The target is an IS200/IS605 family transposase from Bacteroidota.

Target sequence: MPQSLAKVYLHITFSTKNRENRIDSAIEHRLYDYLGGICKGLECFPVQIGGYQNHVHLLCTLSRKTTLAELLEALKKNSSKWIKSIDTKYENFYWQRGYGVFSVNPSEVDVVKQYIINQHEHHRVRTFEEEYRAFLKKYKVDFDERYLWD

Starting minibinder sequence: GRFIDLVFLNDDGSELAIATFYVSDDSDEPILASIFLFEDWTPEDIESGKYFKKVEKVKKEGKEIVKKLLNQ

This is the structural model for those sequences.
């Protein structure tokens, strides 16, 4: 078989519908293991999986045999079915349709890995001082004018 | 270092994206650690590159915002 000459690292994240806290301590590590199994089955080898309450983060490689769209569908569809099968209290579990995916520069993989490892701590200390809100269009105009004139 | 979360909003005030940047003590260049786009993106949006154009825009603008915040 030909040797692959490319390695693509992806950070994938998705959230529960309306960001409701549906991932409790009883299932969270089982969910991470389940998602890892899906990744391995598609030859998209997991580097790190984590999350907190209403979202998950996966850092994995992308198989040359699997499209990103196929990976995302498998992760969300199969994990949602699995969660609902565990207990009726999860019968209303849904993933939000939105997601985050970006390719991670190999030199930055450790930064992303640590971010994923520290999800519980990050969201414990995600305070009012570390969350900034901006209108993409409006902020760009206001920020550029102030920056340029300062 | 530390992680800074940015919430990007649409003109109507709804959330467009959340992006998280790592800022080390030793570098001026923020590193994208996480991004989430709230729109209902289709597989076609990913395959066409439309999705990744939005990612690159948020990443670029997010880095500029973080740099400006750190200089205040």
């Amino acid at each position: 078989m030909p040797q692959s000459l490319a390695k693509v690292y992806l950070h994938i994240t998705f959230s529960t519908k309306n960001r409701e806290n549906r991932i409790d301590s009883a299932i969270e590590h089982r969910l991470y293991d389940y998602l890892g199994g899906i990744c391995k089955g598609l030859e998209c080898f997991p580097v790190q999986i984590g999350g907190y309450q209403n979202h998950v983060h996966l850092l994995c490689t992308l198989s040359r045999k699997t499209t990103l769209a196929e990976l995302l569908e498998a992760l969300k569809k199969n994990s949602s079915k699995w969660i609902k099968s565990i207990d009726t209290k999860y019968e209303n579990f849904y993933w939000q349709r939105g997601y985050g995916v970006f390719s991670v520069n190999p030199s930055e993989v450790d930064v992303v890995k640590q971010y994923i490892i520290n999800q519980h701590e990050h969201h414990r200390v995600r305070t009012f001082e570390e969350e900034y809100r901006a209108f993409l269009k409006k902020y760009k105009v206001d920020f550029d004018e102030r920056y340029l004139w300062d | 270092g530390r992680f800074i979360d940015l919430v990007f909003l649409n003109d109507d005030g709804s959330e467009l994206a959340i992006a998280t940047f790592y800022v080390s003590d030793d570098s001026d260049e923020p590193i994208l650690a996480s991004i989430f786009l709230f729109e209902d993106w289709t597989p076609e949006d990913i395959e066409s590159g439309k999705y990744f154009k939005k990612v690159e825009k948020v990443k670029k603008e997010g880095k500029e915002i973080v740099k400006k915040l750190l200089n205040q």

Every structure and binding effect described here is computed rather than measured.

Problem: With the starting design as the reference, what does A33L/W41F/E64W do?

Solution: It brings a large predicted loss. In the reference, binder Ala33 lies against target Tyr115 and makes a backbone hydrogen bond to target His11. Binder Trp41 rests on target Tyr99, while binder Glu64 has no lasting partner. The variant cannot be placed reliably on the target, so its contacts offer no explanation.

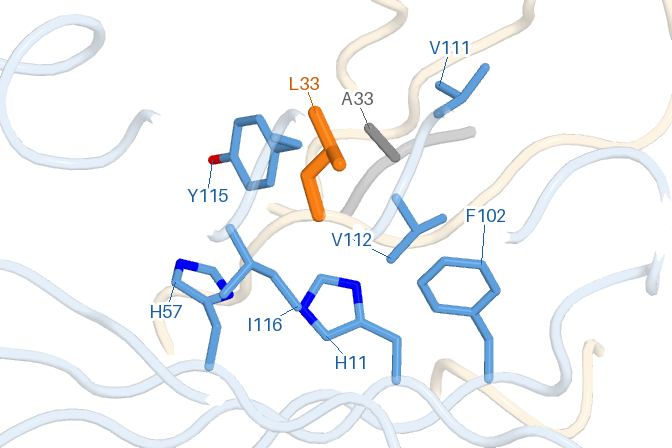
A33L near target His11, Val112 and Tyr115, with the old side chain gray, the new one orange and target residues blue. The close-ups each come from a single predicted structure, whose polar contacts are dashed; the text follows the consensus of the predictions, so the two can differ.

Problem: How does the binder fare with I35Y/T42L?

Solution: The predicted loss is large. Binder Ile35, on the third strand, meets target Phe102, and binder Thr42 only grazes target Tyr99 from a loop. Tyrosine may be too bulky or polar for the spot beside Phe102, but no dependable complex emerges to check this.

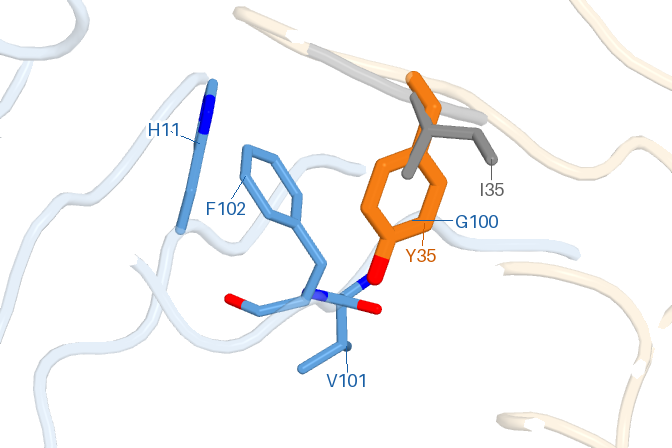
I35Y beside target His11, Val101 and Phe102.

Problem: What follows from A33L/P43R/E61L?

Solution: A large predicted loss follows. Besides enlarging binder Ala33, this round alters two helix residues: binder Pro43, which touches target Ala69, and binder Glu61, which touches target Leu136. Size and charge change together and the binding mode becomes uncertain, so no single substitution can be blamed.

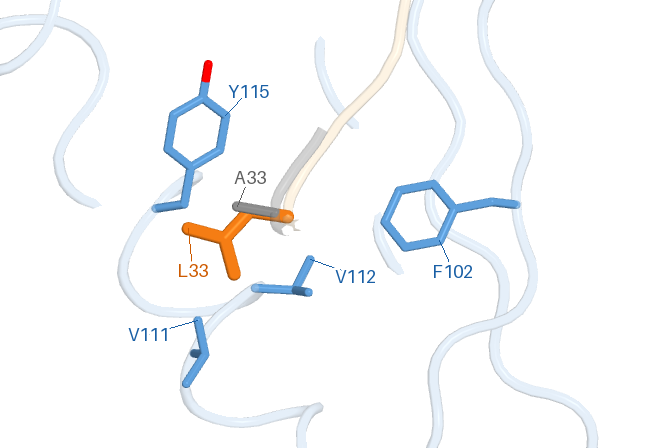
A33L among target Phe102, Val111, Val112 and Tyr115.

Problem: What happens when the third strand takes L32I/A33I/F36H?

Solution: The design suffers a large predicted loss, with no clear placement. Binder Leu32 normally contacts target Phe102, and binder Phe36 spreads across target Thr13, Phe14, Ser15, Gly98 and Tyr99. A smaller, more polar histidine might cover that patch poorly, though the branched isoleucines could also matter.

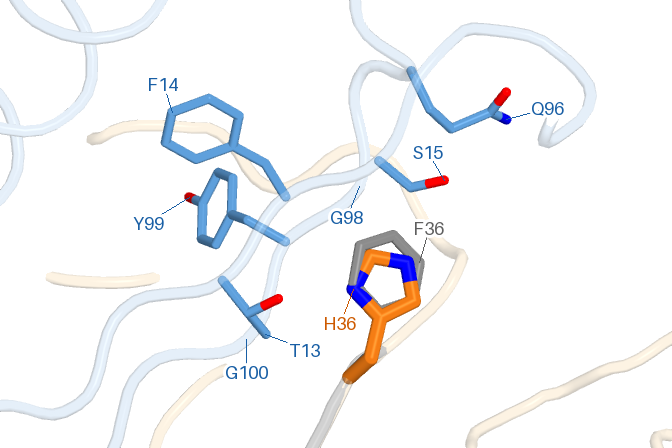
F36H near target Thr13, Ser15, Gly98 and Tyr99.

Problem: Where does T20R/F36A/Y51D/L69Y lead?

Solution: It leads to a large predicted loss. In the reference, binder Thr20 hydrogen bonds to target Tyr115, binder Tyr51 to the backbone of target Tyr99 and Val101, and binder Leu69 leans on target Tyr132. Stripping the rings from binder positions 36 and 51 plausibly costs nonpolar packing, but the new contacts are unresolved.

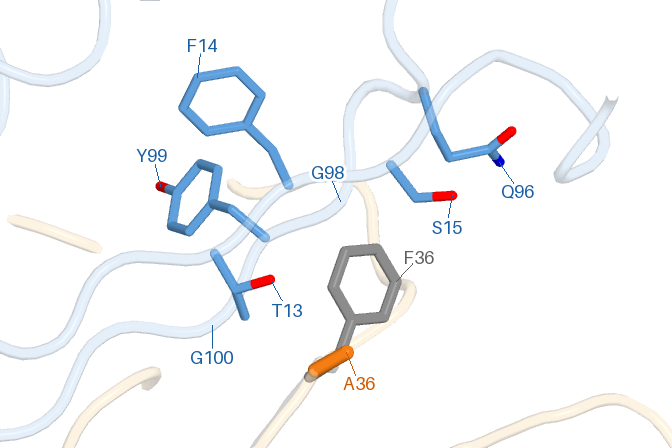
F36A facing target Thr13, Phe14 and Tyr99.

Problem: How does I4V/L6Y/F38Y/K68A compare with the reference?

Solution: It shows a large predicted loss. Binder Ile4 and Leu6, on the first strand, both touch target Tyr132. Binder Phe38 lies against target Arg19, and binder Lys68 hydrogen bonds to the backbone of target Phe143. Alanine cannot make that side-chain bond, although without a trustworthy structure the cause stays open.

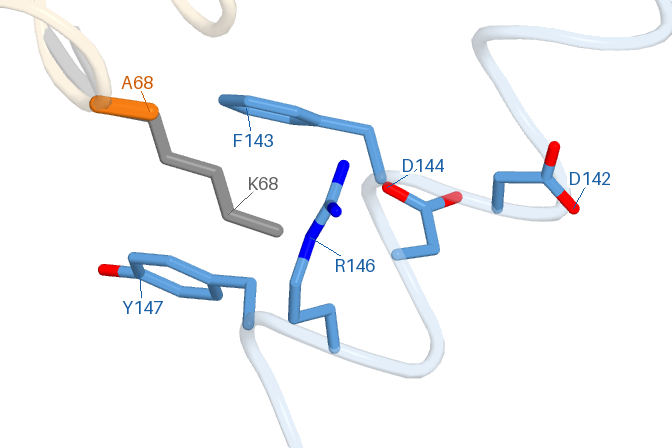
K68A near target Asp142, Phe143 and Asp144.

Problem: What is the effect of F3Q/D5K/K57M?

Solution: The result is a large predicted loss. Binder Phe3 originally sits on target Tyr115, binder Asp5 pairs backbones with target Glu130 and Tyr132, and binder Lys57 touches target Leu136. Removing a ring and reversing a charge may disturb the first strand, but the variant's position is too uncertain to tell.

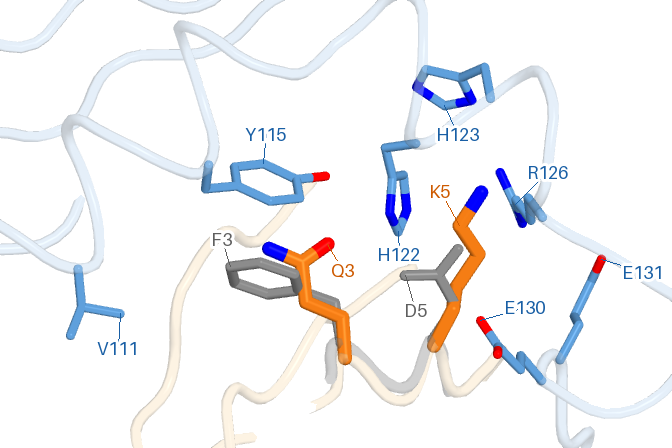
D5K and F3Q with target Tyr115, Glu130 and Glu131.

Problem: What comes of F3H/A33T?

Solution: This pair gives a large predicted loss and no convincing complex. Binder Phe3 and Ala33 approach target Tyr115 from different strands, and both replacements are more polar. The surroundings of that ring may prefer nonpolar partners, though neither substitution is tested alone.

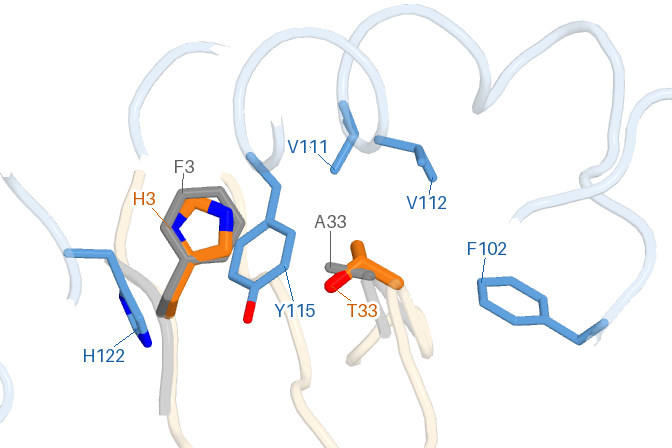
F3H and A33T around target Val111, Val112 and Tyr115.

Problem: How does the design respond to I18K/F36A/F52L/E61L?

Solution: It takes a large predicted loss. Binder Ile18 only brushes target Arg19, but binder Phe52, on the second helix, packs against target Leu68 and Val101. Losing that ring along with binder Phe36 could thin the hydrophobic interface, though no reliable structure confirms it. The starting design remains the reference.

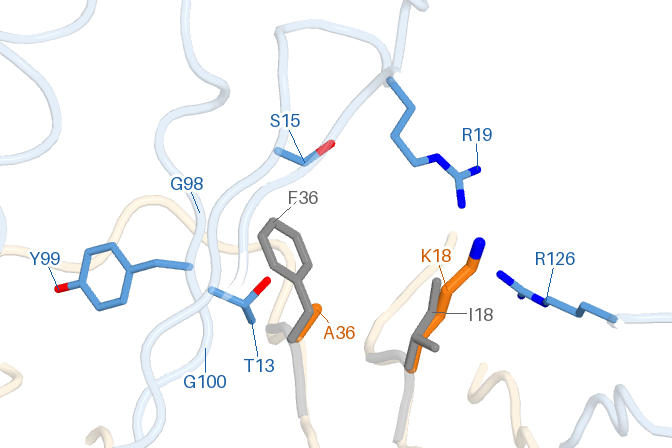
F36A and I18K near target Thr13, Arg19 and Tyr99.

Problem: What does R2K/D5N/S34F do?

Solution: It yields a predicted gain and becomes the reference. On the third strand, binder Ser34 touched only target Tyr115, whereas Phe34 also reaches target His11, Thr13 and His57. A broad ring plausibly fills space among these side chains that serine leaves empty.

Binder position 2 has no persistent contact before or after, and binder Asn5 merely skims target Glu131, without the backbone pairing of Asp5. Elsewhere, binder Phe36 trades target Phe14 for Gly100. Phe34 is the most visible change, but the gain belongs to the three substitutions together.

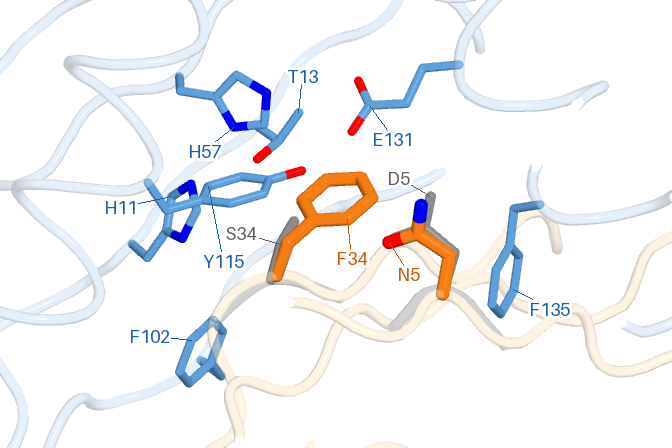
D5N and S34F with target His11, Thr13, His57 and Glu131.

Problem: How does N5D/I18D/F34D/W41Y fare against this reference?

Solution: A large predicted loss results, leaving the binding mode undefined. Binder Asn5 and Ile18 have little contact to lose, and binder position 41 stays aromatic. F34D, however, swaps the ring lying on target His57 and Tyr115 for a short charged group, which would probably be costly to bury.

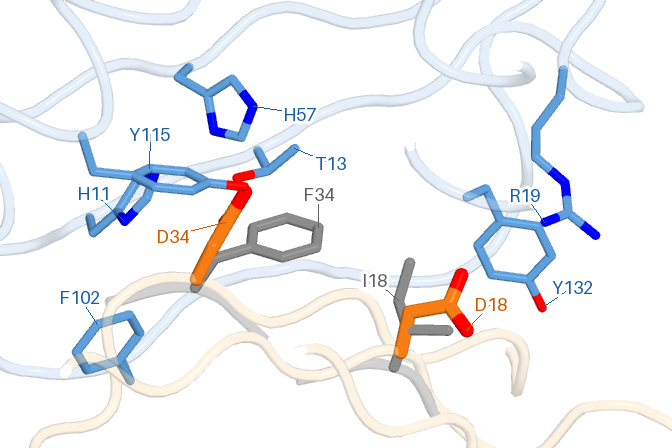
F34D and I18D near target Arg19, His57 and Tyr115.

Problem: What happens with E15V/L32I/I35L?

Solution: The round ends in a large predicted loss. Binder Glu15 forms a salt bridge from its loop to target Arg19, which valine cannot keep. Binder Leu32 and Ile35 both contact target Phe102, and exchanging them preserves hydrophobicity while altering shape. With no secure placement, charge and shape effects cannot be separated.

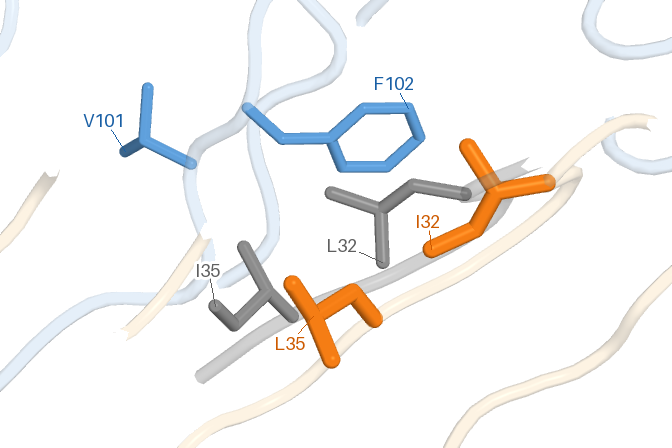
I35L and L32I beside target Val101 and Phe102.

Problem: Where does N5D/V7P/F36A/F52K take the design?

Solution: The outcome is a large predicted loss. Binder Val7 only grazes target Tyr132 here, but proline removes a backbone hydrogen bond donor from the strand. Binder Phe36 loses the ring that covers target Gly98 to Gly100, and binder position 52 becomes charged where it faced target Leu68 and Val101. Each is a plausible cause, and the modelled complex is too doubtful to choose among them.

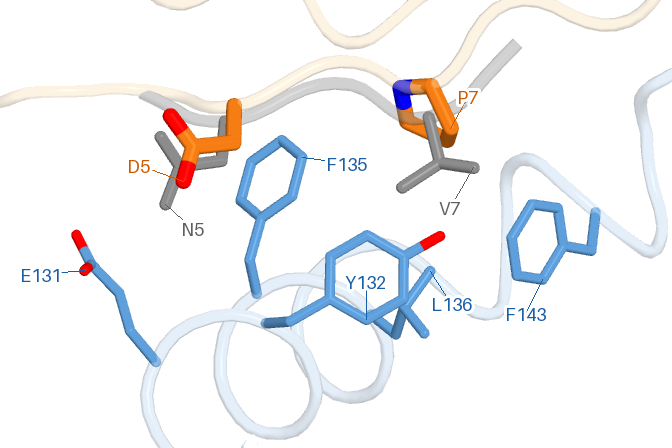
N5D and V7P near target Glu131 and Tyr132.

Problem: What is the effect of F34S/W41Y?

Solution: It produces a large predicted loss, with no settled arrangement on the target. Binder position 34 gives up the ring that reached target His11, Thr13 and His57, while binder Trp41, next to target Tyr99, becomes a smaller aromatic. This fits a useful role for Phe34 without isolating it.

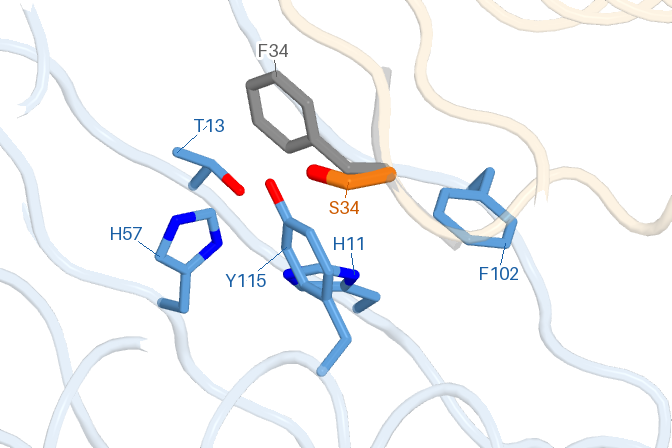
F34S among target His11, Thr13, His57 and Tyr115.

Problem: How does L9W/F38Q/F52M compare?

Solution: It registers a predicted loss. Binder Leu9 had no stable partner in the reference, and Trp9 now touches target Lys137. However, binder Gln38 hardly reaches target Arg19, where Phe38 packed, and binder Met52 loses target Leu68 and only skims Val101. The binder also shifts, and its first helix loses contact with target Leu72 and Glu73. The new contacts apparently do not repay the lost packing.

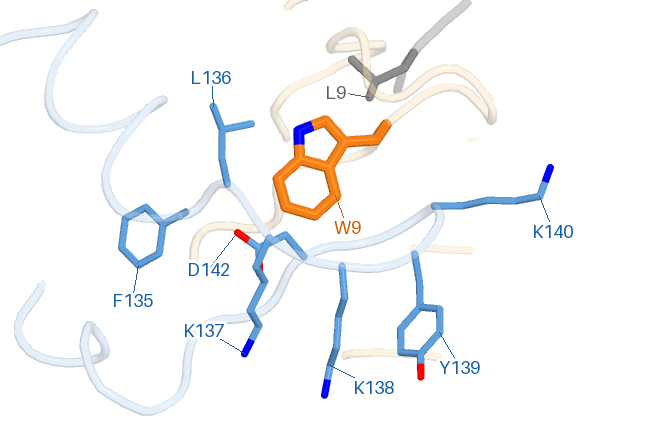
L9W beside target Phe135, Leu136 and Lys137.

Problem: What comes of I4V/A33L?

Solution: A predicted gain makes this the new reference. Binder Leu33 keeps alanine's backbone hydrogen bond to target His11 and its contact with Tyr115, and extends to Val111 and Val112 on the same target helix. Those nonpolar side chains are natural partners for leucine. Binder Val4 meets target Tyr132, which Ile4 had ceased to touch consistently. Meanwhile, binder Tyr22 lets go of target Val111, and binder Phe34 of target His11.

A33L also appeared in the first and third rounds, both large predicted losses. Its companions and background differed there, so a losing combination need not condemn each member.

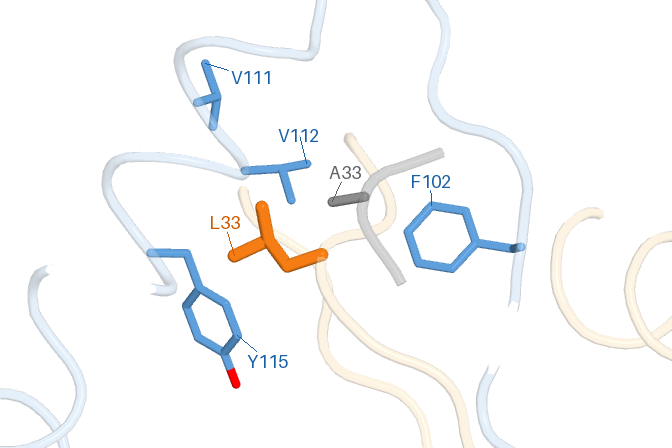
A33L facing target Val111, Val112 and Tyr115.

Problem: What follows from W41Y/Y51L/K57E/E61L?

Solution: The set earns a predicted gain, and all four substitutions join the reference. Binder Tyr41 stays against target Tyr99, as tryptophan did, and adds a backbone hydrogen bond to it. Binder Leu51 retains packing with target Tyr99 and Val101 but drops tyrosine's hydrogen bonds to their backbone, suggesting that nonpolar contact suffices here.

Further along the second helix, binder Lys57 had no regular partner, whereas Glu57 hydrogen bonds to and lies against target Tyr139. Binder Leu61 joins it there, where Glu61 had touched target Tyr147. A tyrosine can suit both, offering a hydroxyl to the carboxylate and a ring to the leucine. Binder Asn5 also gains backbone pairing with target Glu130. Which change matters most is unknown.

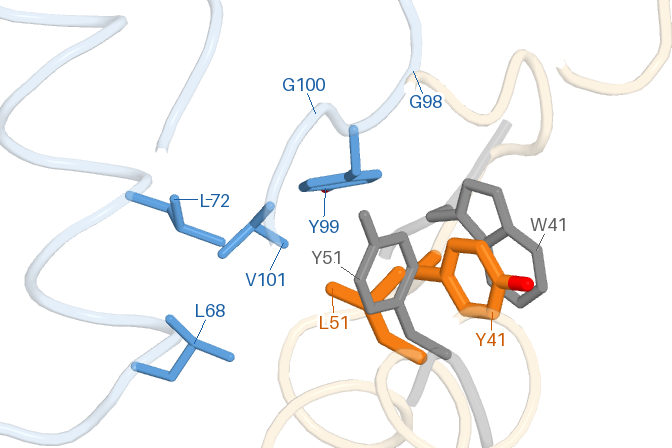
Y51L and W41Y around target Tyr99 and Val101.

Problem: How does the binder fare with V7I/D40Q/E47V/V55M?

Solution: The predicted loss is large, and the reference stands. Binder Ile7 keeps valine's contacts along target Glu131 to Ala134. Binder Gln40 still touches target Arg97 but lacks the salt bridge of Asp40. Binder Glu47 hydrogen bonded to target Thr67 and the backbone of Ala69, while Val47 scarcely reaches either. At binder position 55, methionine contacts target Tyr99 instead of Phe102. Removing two well-placed carboxylates is a likely explanation, though not an isolated one.

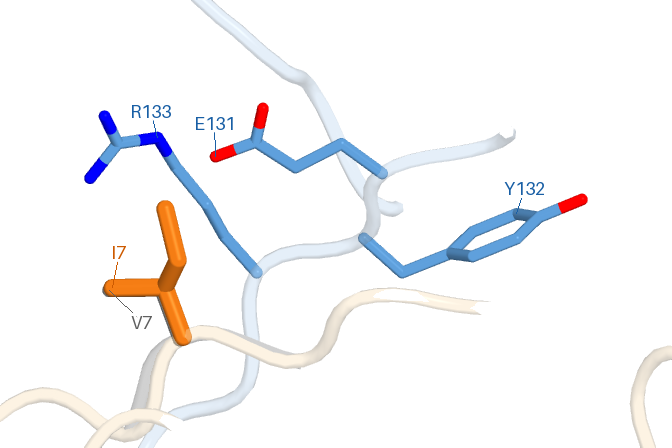
V7I alongside target Glu131, Tyr132 and Arg133.

The best design overall comes from round seventeen and carries R2K/I4V/D5N/A33L/S34F/W41Y/Y51L/K57E/E61L. It shows a large predicted gain over the start, with a confidently modelled interface.

Final sequence: GKFVNLVFLNDDGSELAIATFYVSDDSDEPILLFIFLFEDYTPEDIESGKLFKKVEEVKKLGKEIVKKLLNQ

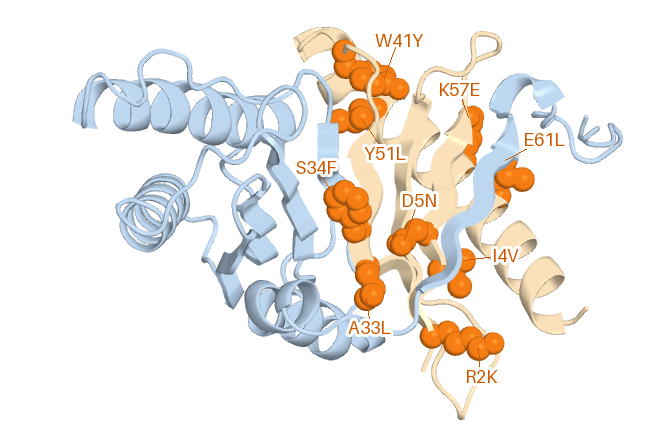
The final complex, with the target pale blue, the binder pale orange and side chains that differ from the start as orange spheres.

The predictions favor a binder that pairs backbones with this target in two places: binder positions 3, 5, 7 and 9 along target Glu130 to Leu136, and binder Leu37 with target Tyr99. On the binder's third strand, they favor leucine at 33 for target Val112 and Tyr115, phenylalanine at 34 for target Thr13 and His57, and phenylalanine at 36 across target Gln96 to Gly100. Binder Leu32 and Ile35 cover target Phe102.

An aromatic at binder position 41, leucine at 51 and phenylalanine at 52 suit the target surface formed by Leu68, Tyr99 and Val101. Acidic side chains at binder positions 15, 40, 47 and 57 meet target Arg19, Arg97, Thr67 and Tyr139 respectively, with binder Leu61 also against Tyr139.

The predictions disfavor combinations that shrink or add polarity to binder positions 3, 34, 36 or 52, put proline in the pairing strand, or neutralize the acids at 15, 40 and 47. Because every round changes several residues, these preferences are firmer for the combinations than for any single substitution.